Q: The target is the mRNA interferase MazF from Actinomycetes, with this sequence: MNRGELWTVAGGVYASKPRPALVIQDDRFDVTDSVTVLPLTTNLIDAPLLRVSVSASELSGLRQESHVMIDKLTTVRRSNVQSRVGRLTSAQLVEIERALLVFLGLAG

The starting design is a 92-residue minibinder: SPPPLSPESRNRLQLMVVIVRFVMGNLDEKEAKILMRDGGVKKKKVKKVMKKLKKLEKKFEKILAESGKSETEVFLILRDQIKAALEEALSN

Backbone model:
Amino acid sequence: MNRGELWTVAGGVYASKPRPALVIQDDRFDVTDSVTVLPLTTNLIDAPLLRVSVSASELSGLRQESHVMIDKLTTVRRSNVQSRVGRLTSAQLVEIERALLVFLGLAG
Amino acid sequence: SPPPLSPESRNRLQLMVVIVRFVMGNLDEKEAKILMRDGGVKKKKVKKVMKKLKKLEKKFEKILAESGKSETEVFLILRDQIKAALEEALSN
């Protein structure tokens, strides 16, 4: 698992069905039993500060347009991470990281 | 395309994420200490900052249980205090 990849996550308190999540932690943090992710949803709402759109594509592996949920940082057990769905572009990841900076109060 | 984050800005982001997950009850103390050290926080600072983070974790839990607010709303109430802990962790 690498930062910027999309993986299905299921089990525990996270989700009963496999759902995509974005790995947002640096690869250097890949030494603990947990992984920090941002969940994705197909419930598209107009909340541009809290949602970043990701299109369905061969690269992302998503079947329909989804939003990365900026305000829903989630820690999951590695054993609950299942299958690689795809990945985001570097530009999309920077967009998400900048949205996180704003949400977390670090943008200025 | 937007410019990449500087290594320093990304490190601040990653440490803030660690701190936020701990305060929200989603990362244990052992793991939080490891990740803060890996993010460049000095050992003496980790101990000092962790005392503050444990108080914030209790405060987060209490507000969440008593207010009926979402985790996001409770985070926003405490965000400035959490950010202050991050700035202390990164100070000399």

How does it sit on the target?

A: All structures and outcomes here are computed, not measured. The binder's first helix runs across target Ile24, Asp26 and Leu73 and a helix bearing Glu97, Leu101 and Leu104. Its opening loop also meets that helix. Its second helix rests on target Phe29 and Thr32, and its fourth on Asp71 and the stretch from Phe103 to Leu106.

Q: Binder Pro4, in the opening loop, only grazes target Val94 and Arg98. What does Pro4→Lys do?

A: It is predicted to diminish binding sharply, and no reliable bound arrangement emerges. A positive charge near target Arg98 may be unwelcome, but such faint contacts don't settle the cause. The start remains the running best.

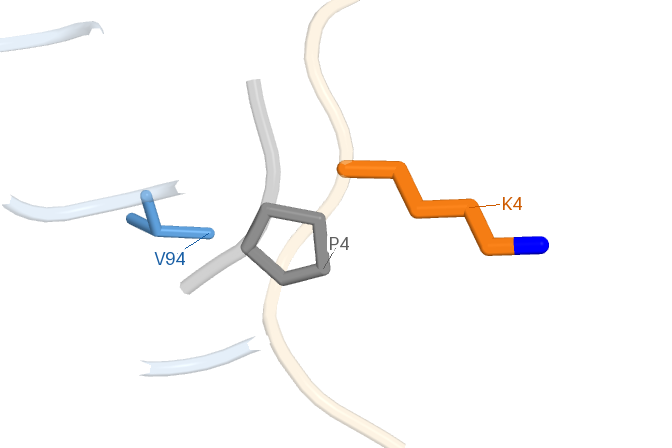
Pro4→Lys beside target Val94, with the old side chain gray, the new one orange and target residues blue. Each close-up shows one of several predicted models, with close polar atoms joined by dashes; the text goes by what most predictions agree on, which may be fewer bonds.

Q: Binder Arg21, in the first helix, lies against target Leu73 and Thr74, hydrogen-bonding to Thr75 and the Leu73 backbone. What about Arg21→Trp?

A: By the model, this design is far less likely to bind, and its placement becomes uncertain. A bulky, rigid ring probably cannot reproduce those hydrogen bonds. The change is dropped.

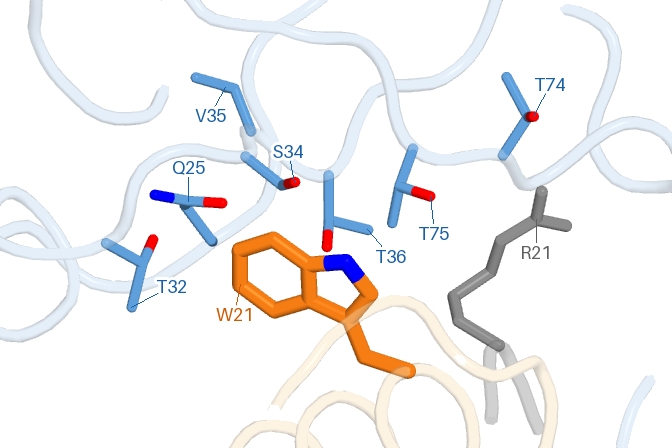
Arg21→Trp with target Ser34, Thr36, Thr74 and Thr75.

Q: On the same helix, Val17 touches target Thr36 and Leu73. How does Val17→Met fare?

A: It is predicted to boost binding greatly. Methionine keeps the Leu73 contact and trades Thr36 for Ile24, while binder Pro3 settles against target Arg98. The longer, flexible side chain probably fills this hydrophobic space better than short, branched valine. This design becomes the running best.

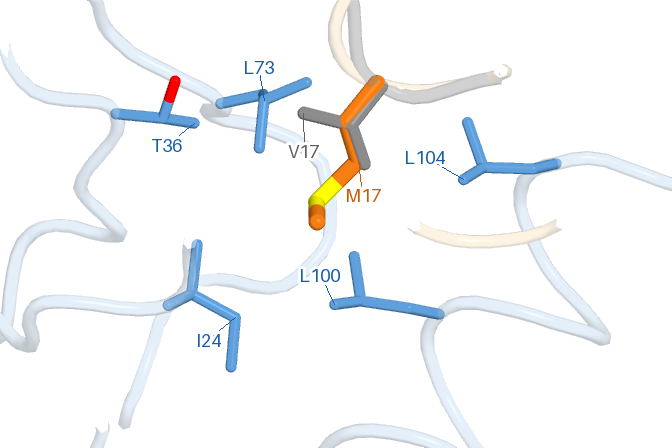
Val17→Met among target Ile24, Thr36, Leu73, Leu100 and Leu104.

Q: Binder Arg10, early in the first helix, forms a salt bridge with target Glu97, touches Asp26 and sits near the like-charged Arg3. What comes of Arg10→Ser?

A: Predicted binding hardly moves. Serine makes no lasting target contact, and binder Pro3 stops resting against target Arg98. Relief from Arg3's repulsion may offset the lost salt bridge. Arg10 stays.

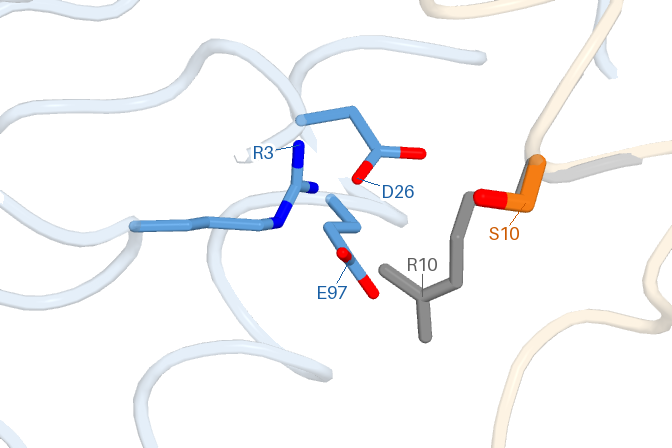
Arg10→Ser near target Arg3, Asp26 and Glu97.

Q: And Ile19→Met, at a first-helix position with no stable target contact?

A: The design is about as likely to bind as the running best, by the model. Methionine doesn't engage the target either, which probably explains the tie. Ile19 is kept.

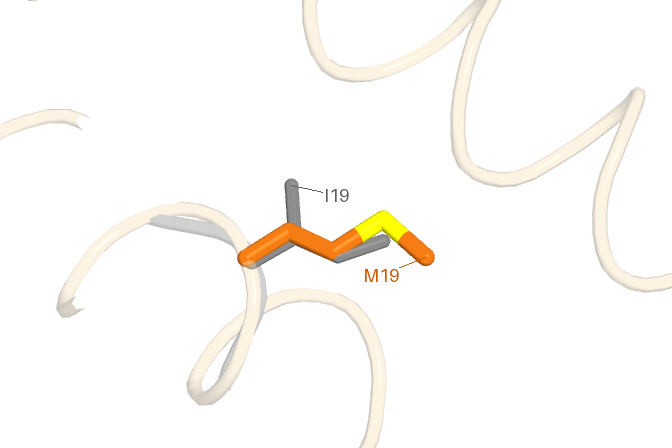
Ile19→Met, with no target residue close enough to draw.

Q: In the binder's second helix, Leu35 leans on target Phe29 and Thr32. What happens with Leu35→Lys?

A: The model makes it less likely to bind. Lysine keeps both contacts and adds hydrogen bonds to Thr32 and the Phe29 backbone, and binder Ile34 reaches Thr32. However, hydrogen bonds from binder Arg21 to target Ser34 and from binder Thr72 to the target Asp71 backbone disappear. Those losses, or the cost of partly burying a charge, may outweigh the gains. Leu35 stays.

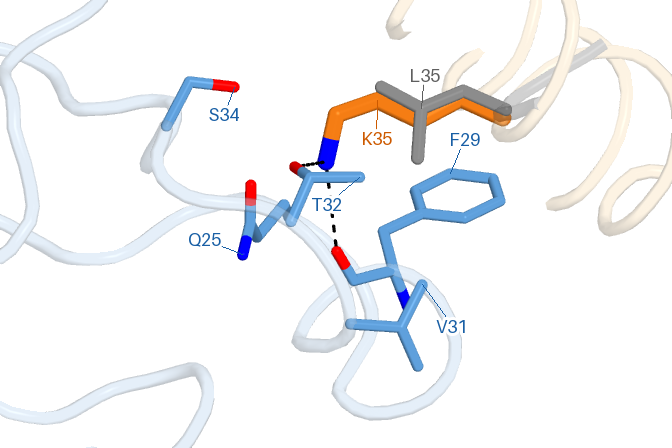
Leu35→Lys with target Gln25, Phe29, Val31, Thr32 and Ser34.

Q: Binder Leu13, in the first helix, nestles against target Glu97, Leu100 and Leu101. What does Leu13→His do?

A: Binding is predicted to diminish steeply, with no dependable complex to inspect. A polar ring is probably a poor partner for the two target leucines, so Leu13 is retained.

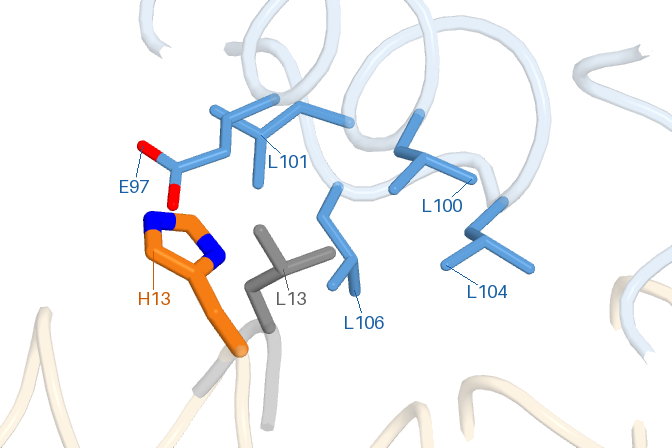
Leu13→His laid onto the earlier design's pose, near target Glu97, Leu100 and Leu101.

Q: Its neighbor Gln14 touches target Gln25, Asp26 and Phe29, and hydrogen-bonds to the Asp26 side chain and the backbones of Ile24 and Asp26. How about Gln14→Ile?

A: That design is much less likely to bind, by the model, which cannot place it with confidence. Isoleucine's side chain forms no hydrogen bonds, so it probably leaves the target loop's polar groups without partners. Gln14 stays.

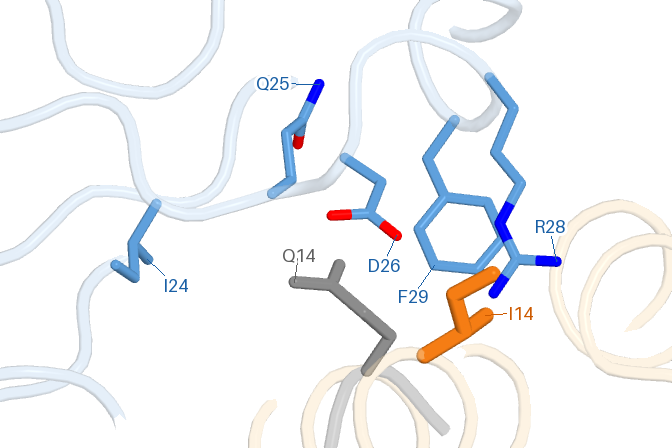
Gln14→Ile laid onto the earlier design's pose, near target Ile24, Gln25, Asp26 and Phe29.

Q: Further along that helix, Met16 lies on target Leu104 and Leu106. What follows from Met16→Trp?

A: It is predicted to diminish binding heavily, leaving the binder's position unresolved. Tryptophan is hydrophobic too, so shape is the likelier problem: its broad ring may not fit where methionine can bend. The running best keeps Met16.

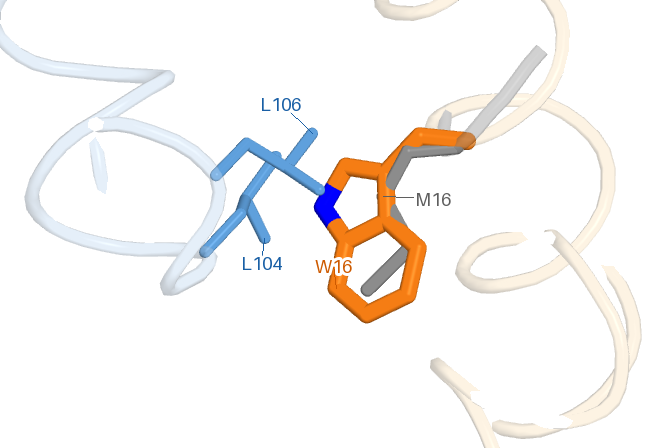
Met16→Trp beside target Leu104 and Leu106.

Q: Back at binder Arg10, next to target Arg3, Asp26 and Glu97, what does Arg10→Lys give?

A: Essentially the same predicted binding, so it isn't adopted. Lysine stays near Arg3 but loses the Asp26 contact and the Glu97 salt bridge. Together with the serine result, this suggests the bridge contributes little overall.

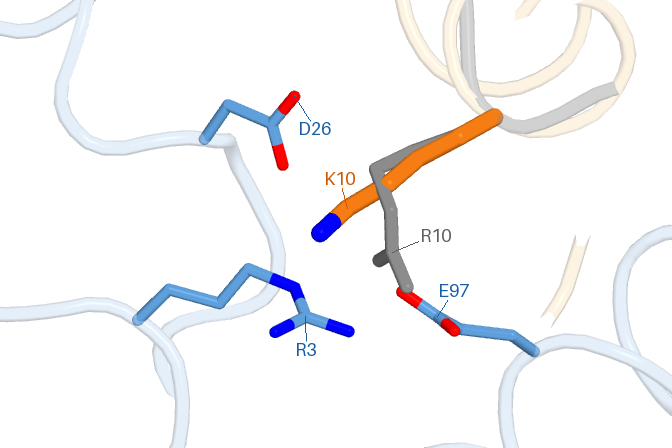
Arg10→Lys near target Arg3, Asp26 and Glu97.

Q: What about Leu13→Gln, where the binder's leucine meets target Glu97, Leu100 and Leu101?

A: By the model, it is far less likely to bind, and no trustworthy arrangement appears. Flexible glutamine fares as poorly as histidine, which points to a need for nonpolar packing here. Leucine stays.

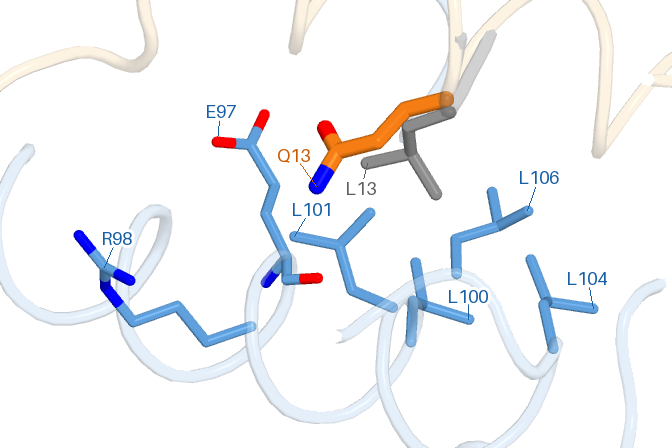
Leu13→Gln laid onto the earlier design's pose, near target Glu97, Leu100 and Leu101.

Q: Binder Arg12, in the first helix, just brushes target Leu106. How does Arg12→Met compare?

A: It is predicted neither to boost nor to diminish binding appreciably. Methionine does rest against Leu106, but that contact may be too peripheral to matter. The running best is unchanged.

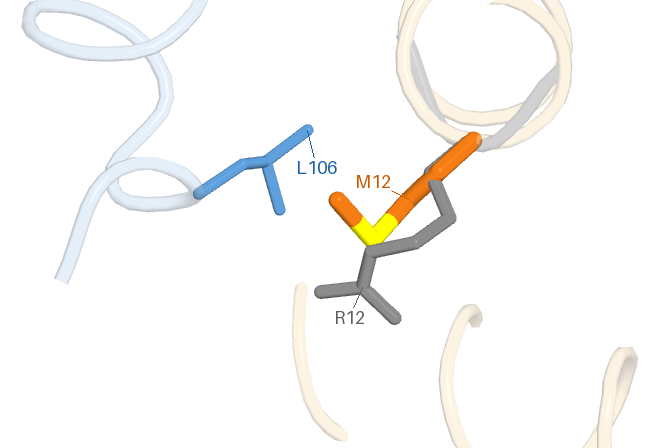
Arg12→Met beside target Leu106.

Q: In the opening loop, binder Leu5 sits against target Glu97, Arg98 and Leu101. What does Leu5→Asp do?

A: The design becomes much less likely to bind, by the model, and has no clear docking position. Aspartate probably gives up hydrophobic contact with Leu101 while bringing a negative charge close to Glu97. Leu5 is kept.

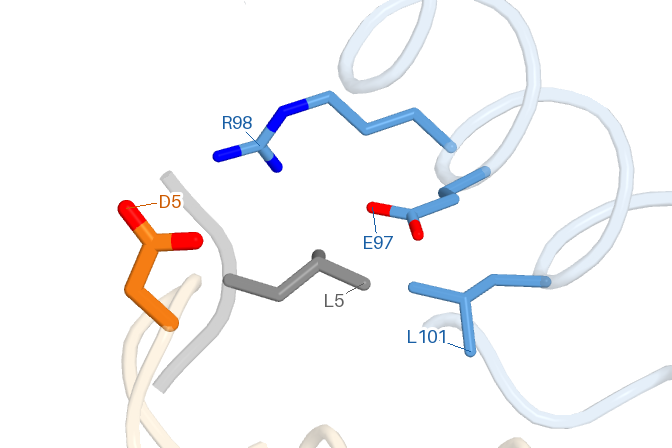
Leu5→Asp laid onto the earlier design's pose, near target Glu97, Arg98 and Leu101.

Q: In the running best, binder Arg21 hydrogen-bonds to target Ser34, Thr36 and Thr75 and presses against both threonines. What about Arg21→Gln?

A: This change is predicted to boost binding. Glutamine lies along target Leu73, Thr74 and Thr75, hydrogen-bonding to the Thr75 side chain and the backbones of Leu73 and Thr75. Binder Ile34 also gains contact with target Thr32. A compact amide both donates and accepts hydrogen bonds, which may suit this backbone better than arginine or tryptophan does. Gln21 joins Met17 in the running best.

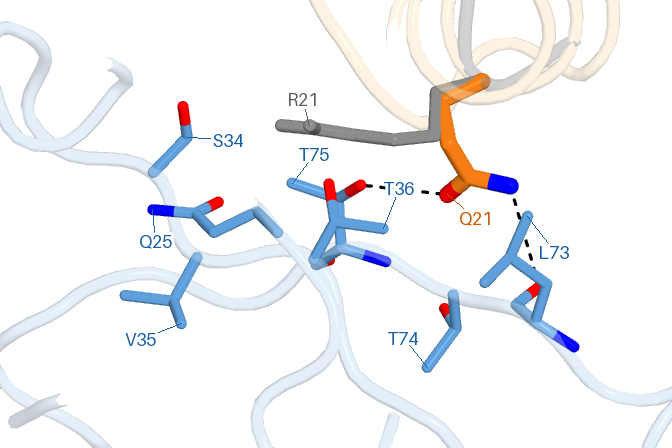
Arg21→Gln with target Ser34, Thr36, Leu73, Thr74 and Thr75.

Q: On the binder's fourth helix, Phe75 contacts target Phe103 and Leu104. What is the effect of Phe75→Val?

A: Predicted binding holds roughly level. Valine keeps only the Phe103 contact, but binder Leu76 now touches that ring too, perhaps compensating. The change is not carried forward.

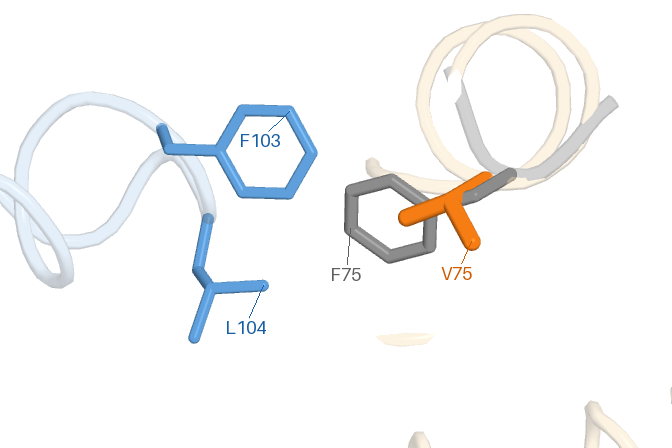
Phe75→Val beside target Phe103 and Leu104.

Q: Leu86, on the same helix, rests on target Leu106. And Leu86→Phe?

A: The model finds it about equally likely to bind. Phenylalanine still meets Leu106, while binder Lys83 loses its contact there, so the larger ring seems to bring no net gain. Leu86 stays.

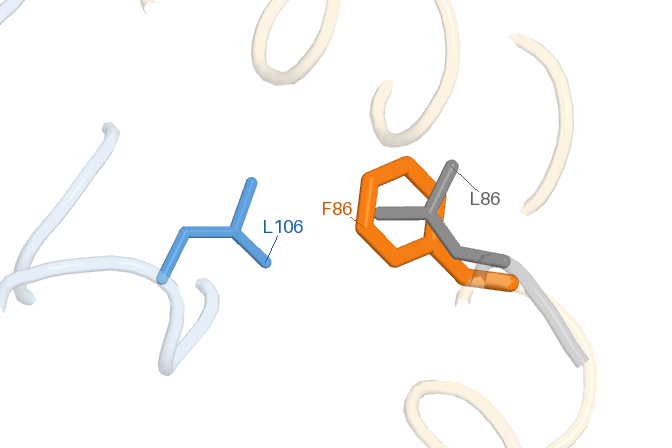
Leu86→Phe beside target Leu106.

Q: Returning to binder Pro4 and its light touch on target Val94 and Arg98, how does Pro4→Glu fare?

A: It leaves predicted binding much as it is, and proline stays. Glutamate sits near the like-charged target Glu97 at no evident cost, perhaps because water screens the charges.

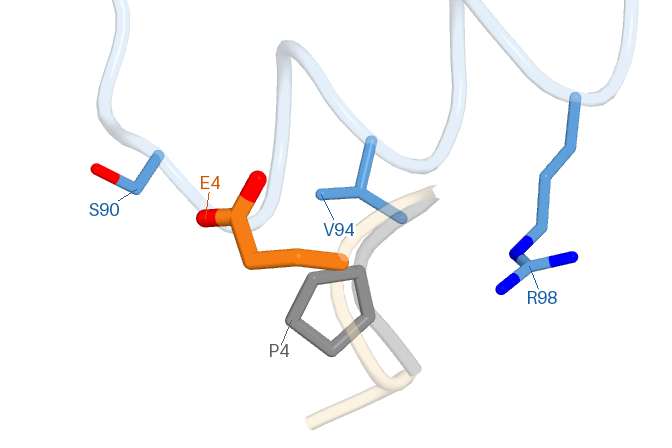
Pro4→Glu near target Ser90, Val94 and Arg98.

Q: And Pro4→Met, at that same spot by target Val94 and Arg98?

A: By the model, it ties with the running best and is not adopted. Methionine rests on Val94 without apparent benefit. Proline itself therefore seems dispensable here. Lysine's result may reflect its charge, but that design also lacks Met17 and Gln21, so the comparison is imperfect.

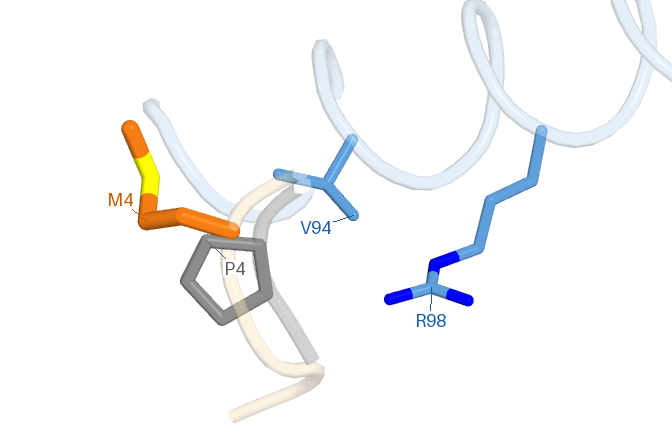
Pro4→Met near target Val94 and Arg98.

Q: Which design ranks highest overall?

A: The one carrying Val17→Met/Arg21→Gln. By the model, it is far more likely to bind than the start, and its interface is predicted with confidence. Its sequence is: SPPPLSPESRNRLQLMMVIVQFVMGNLDEKEAKILMRDGGVKKKKVKKVMKKLKKLEKKFEKILAESGKSETEVFLILRDQIKAALEEALSN

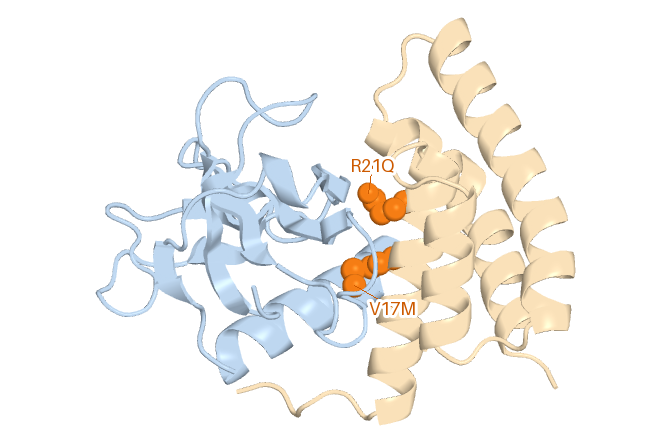
The whole final complex, with the target pale blue, the binder pale orange and the Val17→Met/Arg21→Gln side chains as orange spheres.

Q: What does this target want from a binder?

A: The predictions favor a first helix that combines fitted hydrophobic side chains with amides that bond to the target's backbone. Binder Leu13 covers target Leu100 and Leu101, Met16 meets Leu104 and Leu106, and Met17 reaches Ile24 and Leu73. Binder Gln14 and Gln21 supply the amides, for target Ile24 and Asp26 and for Leu73 and Thr75 respectively. Beyond that helix, leucine is favored at binder position 5, against target Leu101, and at 35, against Phe29.

They disfavor polar or charged replacements for the binder's leucines at 5, 13 and 35, tryptophan at 16 or 21, loss of the amide at 14, and possibly a positive charge at 4. Binder positions 10, 12, 19, 75 and 86 tolerate the changes discussed, with no predicted gain.